# A nanobody against the helical face of FAM136A

How do you grip a helical surface where greasy side chains sit right beside amides and charges? Cover the greasy ones and you risk burying a polar neighbour without a partner. That is the problem at this site on the tetrapod protein FAM136A. All structures and outcomes here come from computation, and none has been measured.

The target: MAEEQQNRLQNAIDTMVKSLERDNIRKMQGKMFRCSAQCCEDNGASMQQVHHCIERCHTPLAQAQSLVTNELERFQNRLARCTMHCNDKAKDSFDSGSKEAQVKAQLEGCVIKCAEEHMNLIPSMTKKLKDALAQADK

The starting nanobody: DVQLVESGGGLVQPGGSLRLSCAASESALEKKHQAWYRQGPGEQRELVAVIHIRHVVNYADSVKGRFTISRDNAKNMVYLLMSNLRPEDTAVYYCNRNSRMPWGQGTQVTVSS

In silico complex, binder last:
């Protein structure tokens, strides 16, 4: 039961990341390469001007990647704290003399709750990220 | 069920390097994000590095520029190359995806003179 909920959460996160890469990040990466190639076509530019031009081309993609990775880091750290809390509660129950079967049931229920709560965040997080990436891509 | 096994930890001097390995039994690591976490003495477990599909990577600020995560799909391996190690990097390092329970045993990294 906890395994099923954890699998669903992992699959939902994988799907979101794949969608963001395919629909947004990949397009921005293509724009970055085309922009950089145009920087190299100016025969009158100095070496320093060409390098600076290329640096400017990379900024939108770098900002987009930072937006995605910061949000994912925040989400994954929140999830890690939730599951570690489940471990701590199960250990406390075991140390207090609760039966192994009760401790396992408590742990399983806690992990299921962590997965469900974080599953519920994915639709809003996906929308937030896609909107931010679309705005950055302008 | 896929098992993730961490290895490569050890004792190293400050400024040294280690490479941690995360092995999977099958091609479970291909096309999926994978992450390294660590837990220092008395601390909460924190995300250290993640590698997404198409090699998009993210690092915690405390290790940026010093650690490099990579993936070898042919070997079903994810690596964490740790350079310029500091005493505060001392921790048990875990390979996991989305904090899935149960966690592995981890691999101990100790940075001490």
């Amino acid at each position: 039961m906890a395994e099923e909920q954890q699998n669903r959460l992992q699959n939902a996160i994988d799907t979101m990341v794949k969608s963001l890469e395919r629909d947004n990040i990949r397009k921005m990466q293509g724009k970055m390469f085309r922009c950089s190639a145009q920087c190299c076509e100016d025969n009158g530019a100095s070496m320093q001007q060409v390098h600076h031009c290329i640096e400017r081309c990379h900024t939108p993609l770098a900002q987009a990647q930072s937006l995605v990775t910061n949000e994912l880091e925040r989400f994954q750290n929140r999830l890690a704290r939730c599951t570690m809390h489940c471990n701590d509660k199960a250990k406390d129950s075991f140390d207090s003399g609760s039966k192994e079967a009760q401790v396992k049931a408590q742990l399983e229920g806690c992990v299921i709750k962590c997965a469900e709560e974080h599953m519920n965040l994915i639709p809003s997080m996906t929308k937030k990220l896609k909107d931010a990436l679309a705005q950055a891509d302008k | 069920d896929v098992q993730l096994v961490e290895s490569g930890g050890g004792l190293v001097q400050p400024g040294g390097s280690l490479r941690l390995s995360c092995a999977a039994s099958e091609s479970a690591l291909e096309k999926k994000h994978q992450a390294w976490y660590r837990q220092g003495p008395g601390e909460q477990r924190e995300l250290v590095a993640v590698i997404h599909i198409r090699h998009v990577v993210n690092y915690a600020d405390s290790v940026k520029g010093r650690f490099t995560i990579s993936r070898d799909n042919a070997k079903n391996m994810v690596y964490l190359l740790m350079s310029n190690l500091r005493p505060e990097d001392t921790a048990v390092y875990y390979c996991n995806r989305n904090s899935r329970m149960p966690w592995g045993q981890g691999t101990q990294v100790t940075v001490s003179s």

Numbering runs sequentially along each chain, without an antibody scheme. Mutations always belong to the binder, and each trial is compared with the running best.

## The three loops on the helical face

In trial 1, M101G makes predicted affinity fall. This CDR3 methionine lies against the target's Thr83, Asn87 and Val111, with a backbone hydrogen bond to Gln6. The variant cannot be placed reliably, but glycine presumably gives up the packing and loosens the loop.

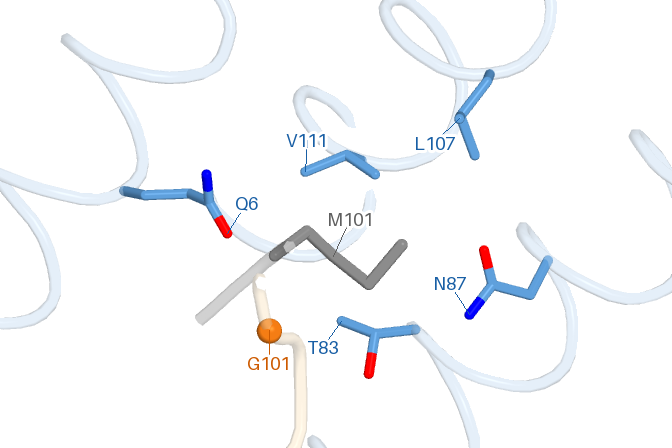
M101G laid onto the earlier pose near the target's Thr83, Asn87 and Val111, with the old side chain gray, the new one orange and target residues blue. Each close-up shows one of several predicted models, with close polar atoms joined by dashes; some don't hold up in repeat predictions, and the text doesn't count them.

Trial 2 tries N58W in CDR2, and computed binding goes down. The asparagine hydrogen-bonds to the target's Thr69, including its backbone. A bulky indole may suit that polar spot poorly, though the variant's pose is uncertain.

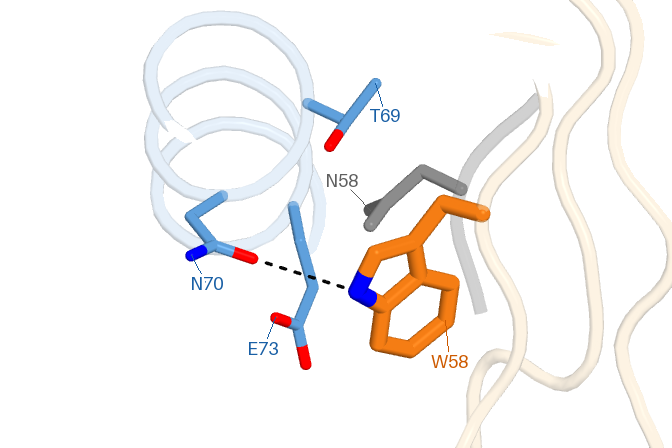
N58W beside the target's Thr69, Asn70 and Glu73.

Trial 3, K31F+Y59I, is predicted to impair binding. Lys31 in CDR1 only grazes the target's Lys18, as Tyr59 in CDR2 does Glu73. No dependable pose emerges, and such faint contacts don't explain the loss.

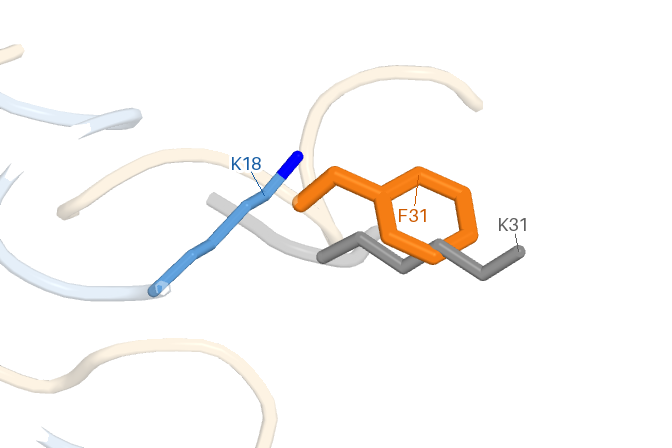
K31F laid onto the earlier pose near the target's Lys18.

For N98Y+S99R, trial 4, the predicted effect is negative. In CDR3, Asn98 rests on the target's Gln10 and Ile13 and hydrogen-bonds to Gln76, while Ser99 sits against Leu79 and Ala80. Two larger side chains may crowd this space, but the placement is unreliable.

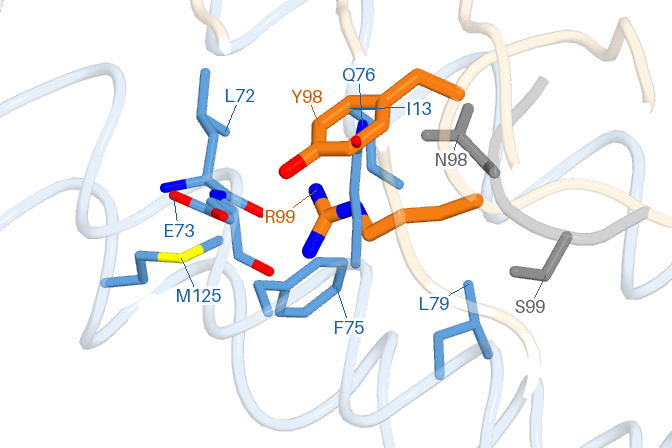
N98Y+S99R laid onto the earlier pose near the target's Ile13, Gln76 and Leu79.

With V56I+Y59K in trial 5, the modelled interface deteriorates and the pose is in doubt. These CDR2 positions merely brush the target's Gln65 and Glu73, so their contacts offer little explanation.

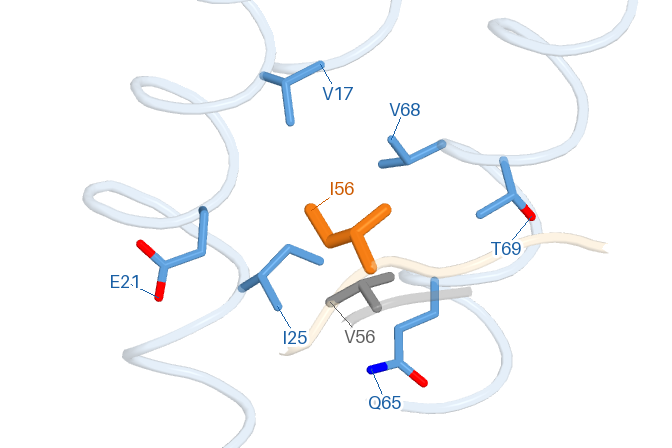
V56I near the target's Gln65, Val68 and Thr69.

Trial 6 brings H33F+S99V, and predicted affinity falls. His33 in CDR1 touches the target's Ile13 and hydrogen-bonds to Asp14, while Ser99 bonds to the backbone of Ala80. Neither new side chain can form hydrogen bonds, which may matter, though we have no firm pose to check.

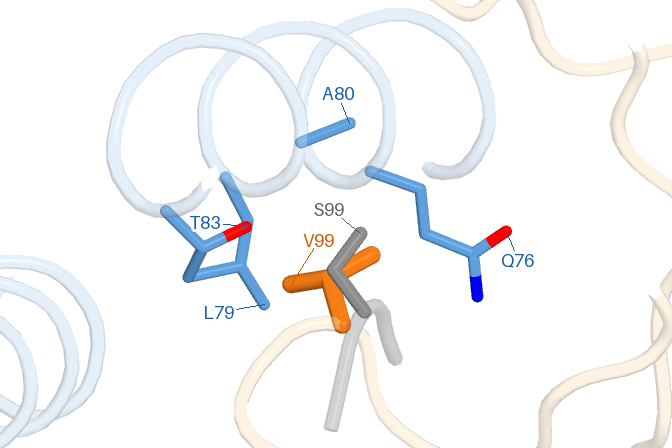
S99V laid onto the earlier pose near the target's Leu79 and Ala80.

In trial 7, N98T alone sends computed binding down, again without a trustworthy pose. Threonine is short and branches close to the backbone, so it may fit less well than asparagine against the target's Gln10 and Ile13. The starting design remains the running best.

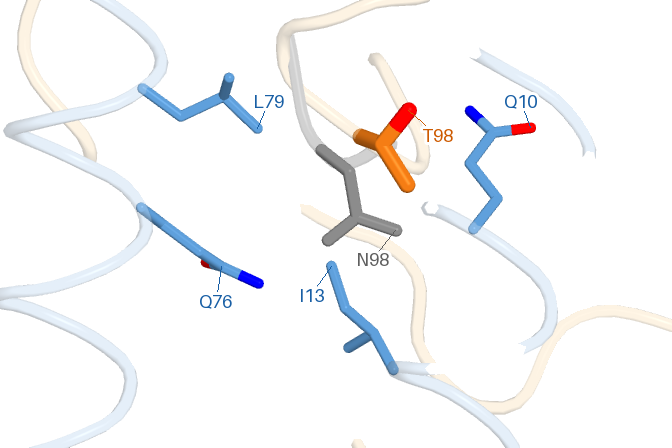
N98T laid onto the earlier pose near the target's Gln10, Ile13 and Gln76.

## CDR2 and the helix around Thr69

Trial 8 is V56M, and predicted affinity rises. Where valine hardly reaches the target's Gln65, methionine settles against Val68 and Thr69. A longer, flexible nonpolar chain seems to bridge the gap. The gain comes even though the binder's Arg45, Leu47 and Ser99 lose their packing on the target's Met84, Glu73 and Leu79, respectively. We carry V56M forward.

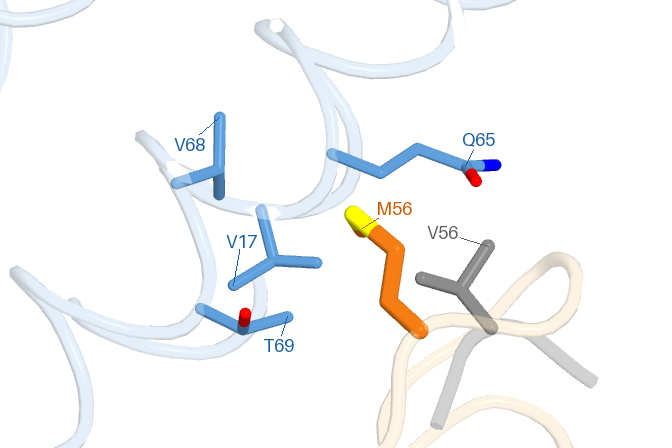
V56M beside the target's Gln65, Val68 and Thr69.

Trial 9, H55Q+N58K, is predicted to improve binding. Position 55 has no stable contact before or after. Asn58, in the running best, hydrogen-bonds to the target's Glu73 and the backbone of Thr69. Lysine instead lies along both, hydrogen-bonds to Asn70 and forms a salt bridge with Glu73.

That charge pairing is a plausible source of the gain, but the mutations are not tested apart, and other contacts move too. The binder's His33 leaves the target's Ile13 and Asp14 for Gln76, Leu47 regains Glu73, and Met56 loses Thr69. Both mutations join the running best.

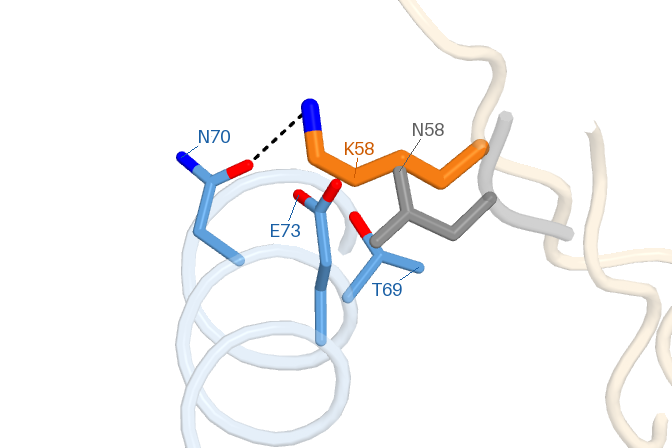
N58K beside the target's Thr69, Asn70 and Glu73.

## CDR3 and the N-terminal helix

With R100F in trial 10, computed binding goes down sharply. Arg100 lies on the target's Gln6 and hydrogen-bonds to Asn7 and Gln10. The variant's pose is unreliable, but a phenyl ring has no donors to offer those amides.

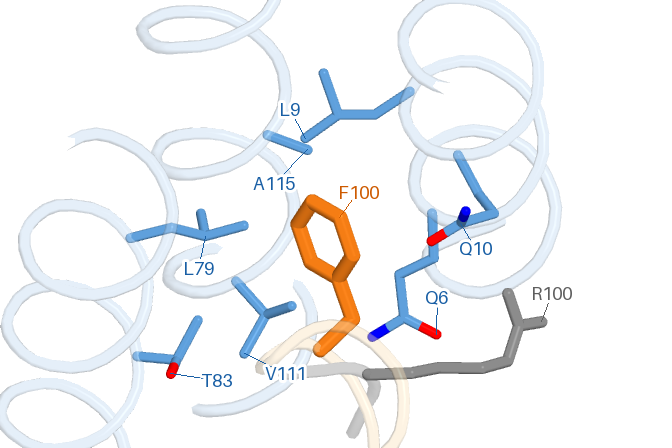
R100F near the target's Gln6, Leu9 and Gln10.

For trial 11, M56D+N98A, the predicted effect is strongly negative. Aspartate puts a short, charged group where methionine covers the target's Gln65 and Val68. Alanine removes most of the side chain that meets Gln10, Ile13 and Gln76. Either could be costly, and no convincing pose helps us choose.

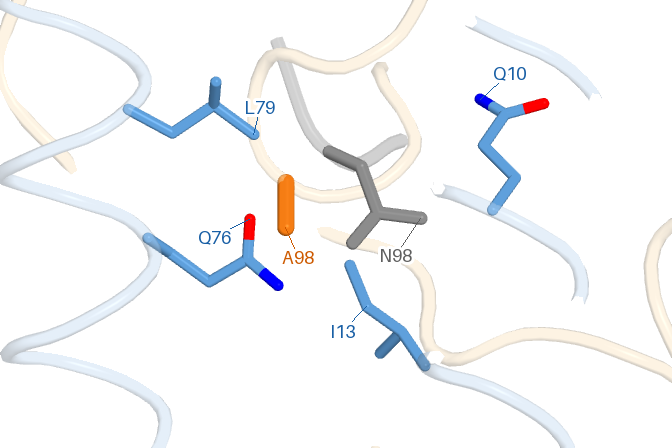
N98A laid onto the earlier pose near the target's Gln10, Ile13 and Gln76.

Trial 12 repeats M101G on the current running best, and predicted affinity falls steeply. The pose is again uncertain. Methionine's packing on the target's Thr83, Asn87 and Val111 appears to matter in both backgrounds.

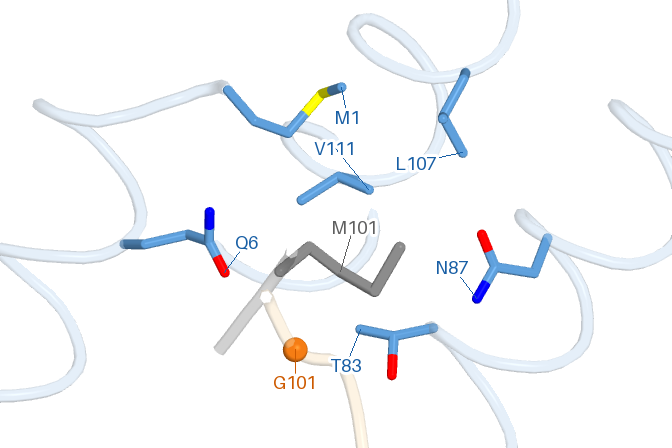
M101G laid onto the earlier pose near the target's Thr83, Asn87 and Val111.

In trial 13, R97S makes the modelled interface deteriorate badly. Serine keeps the backbone hydrogen bond to the target's Gln10, but loses arginine's packing there and its salt bridge with Asp14. The binder's Arg54 also loses its hydrogen bond to the target's Gln29. Because the backbone bond survives, we can infer that arginine's length and charge are what count.

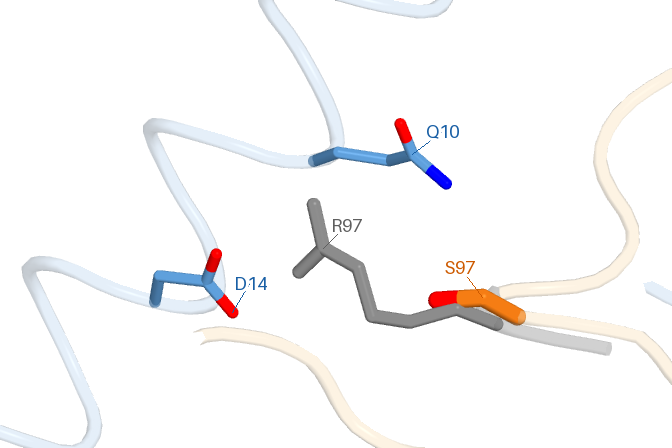
R97S beside the target's Gln10 and Asp14.

Trial 14 combines K32A+N98L, and computed binding goes up. In CDR1, Lys32 lies against the target's Asp14, whereas alanine bonds to it through the backbone and touches Val17. Leu98 keeps the packing on Gln10 and Ile13 but gives up the hydrogen bond to Gln76. That target residue gains a bond from the binder's framework Tyr37. The binder's Glu30 also forms a salt bridge with the target's Lys18, while Lys58 slips off Thr69.

Leucine is about as long as asparagine and branches at the same carbon, so shape may matter more here than polarity. Still, the credit belongs to the pair, and both go forward.

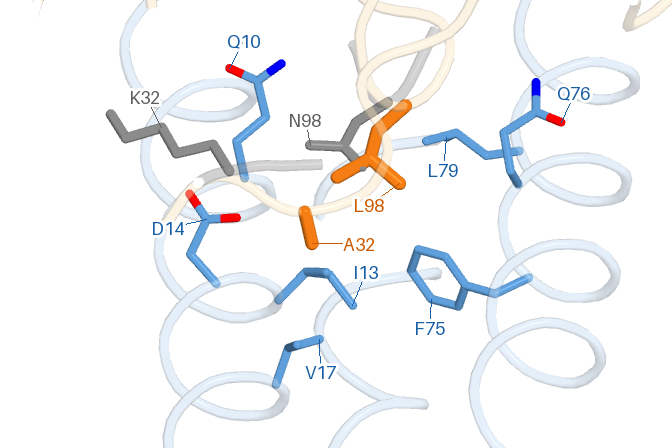
K32A+N98L near the target's Gln10, Ile13, Asp14 and Val17.

## CDR3 and the helix around Ala80

Trial 15, S99T+R100N, is predicted to impair binding severely. Ser99 now hydrogen-bonds to the target's Gln76 and rests on Ala80, where threonine adds a methyl group. Asparagine at 100 may be too short to reproduce arginine's bonds to Asn7 and Gln10. With the pose in doubt, both explanations are tentative.

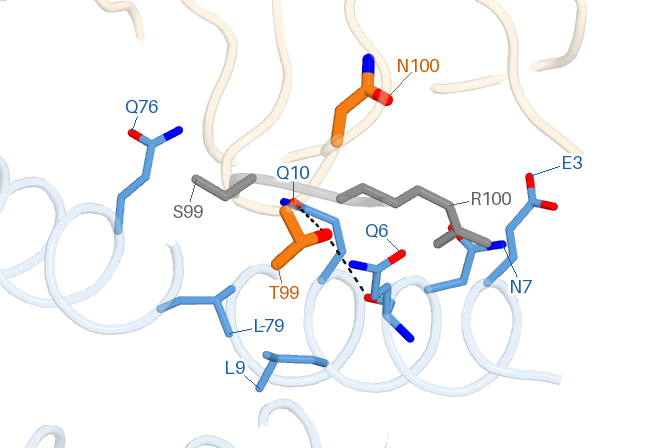
S99T+R100N near the target's Asn7, Gln10 and Gln76.

With S99Y+M101H in trial 16, predicted affinity falls a long way. The binder shifts, and Tyr99 lands on the target's Ile13 instead of Gln76 and Ala80. His101 holds no lasting contact, where methionine meets Gln6, Thr83 and Val111. The binder's Glu30, His33 and Arg54 also lose their links to the target's Lys18, Gln76 and Gln29, respectively. Perhaps the original pose cannot accommodate one or both rings.

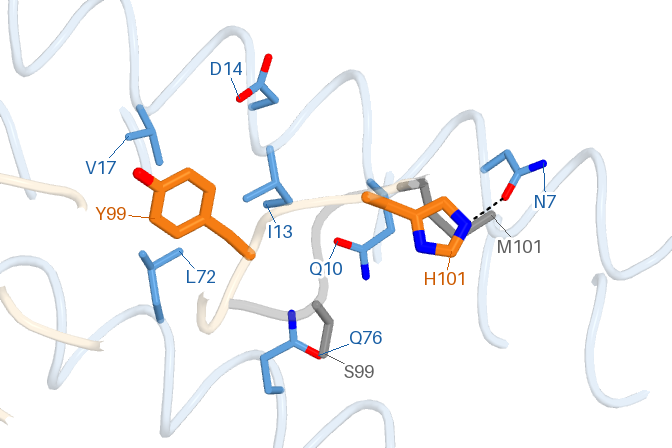
S99Y+M101H near the target's Gln10, Ile13 and Gln76, with the old binder laid onto the new pose.

Trial 17 tests K58H+S99L, and the modelled interface deteriorates greatly, leaving no credible pose. Histidine is shorter than lysine and mostly neutral, so it probably forfeits the salt bridge with the target's Glu73. Leucine lacks serine's hydroxyl for Gln76 and may crowd Ala80.

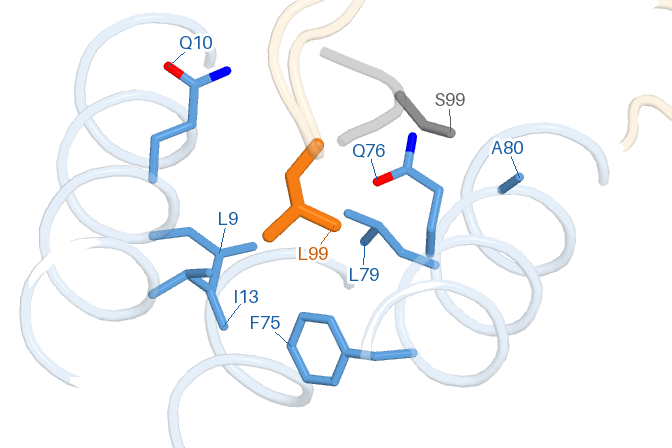
S99L near the target's Gln76, Leu79 and Ala80.

## The whole interface

The overall best is the design from trial 14, carrying K32A+H55Q+V56M+N58K+N98L. Its predicted binding is far better than that of the starting design, and its interface is modelled with confidence.

Its sequence: DVQLVESGGGLVQPGGSLRLSCAASESALEKAHQAWYRQGPGEQRELVAVIHIRQMVKYADSVKGRFTISRDNAKNMVYLLMSNLRPEDTAVYYCNRLSRMPWGQGTQVTVSS

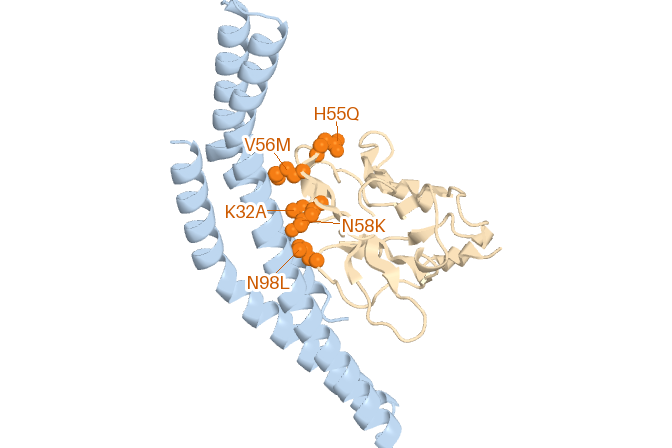
The final complex, with the target pale blue, the binder pale orange and the side chains that differ from the start as orange spheres.

So what does this target want? In CDR3, the predictions favor arginine at 97 for the target's Asp14, a long hydrogen-bond donor like arginine at 100 for Asn7 and Gln10, and methionine at 101 against Thr83 and Val111. Each is supported by a single mutation. They also favor leucine at 98, on the target's Ile13, and a small serine at 99, although that evidence comes from paired mutations.

In CDR2, they favor a long nonpolar side chain at 56 and, less certainly, a long positive one at 58 facing the target's Glu73. In CDR1, alanine at 32 suits the modelled approach to Asp14 and Val17. The binder's Glu30 and Arg54 add salt bridges with the target's Lys18 and Glu21, though neither is mutated here.

The predictions argue against trimming the side chains at binder positions 97 and 101, putting large aromatics at 58 or 100, and probably enlarging 99. They favor placing nonpolar groups where they can reach the target's nonpolar patches, while leaving its amides and carboxylates with partners.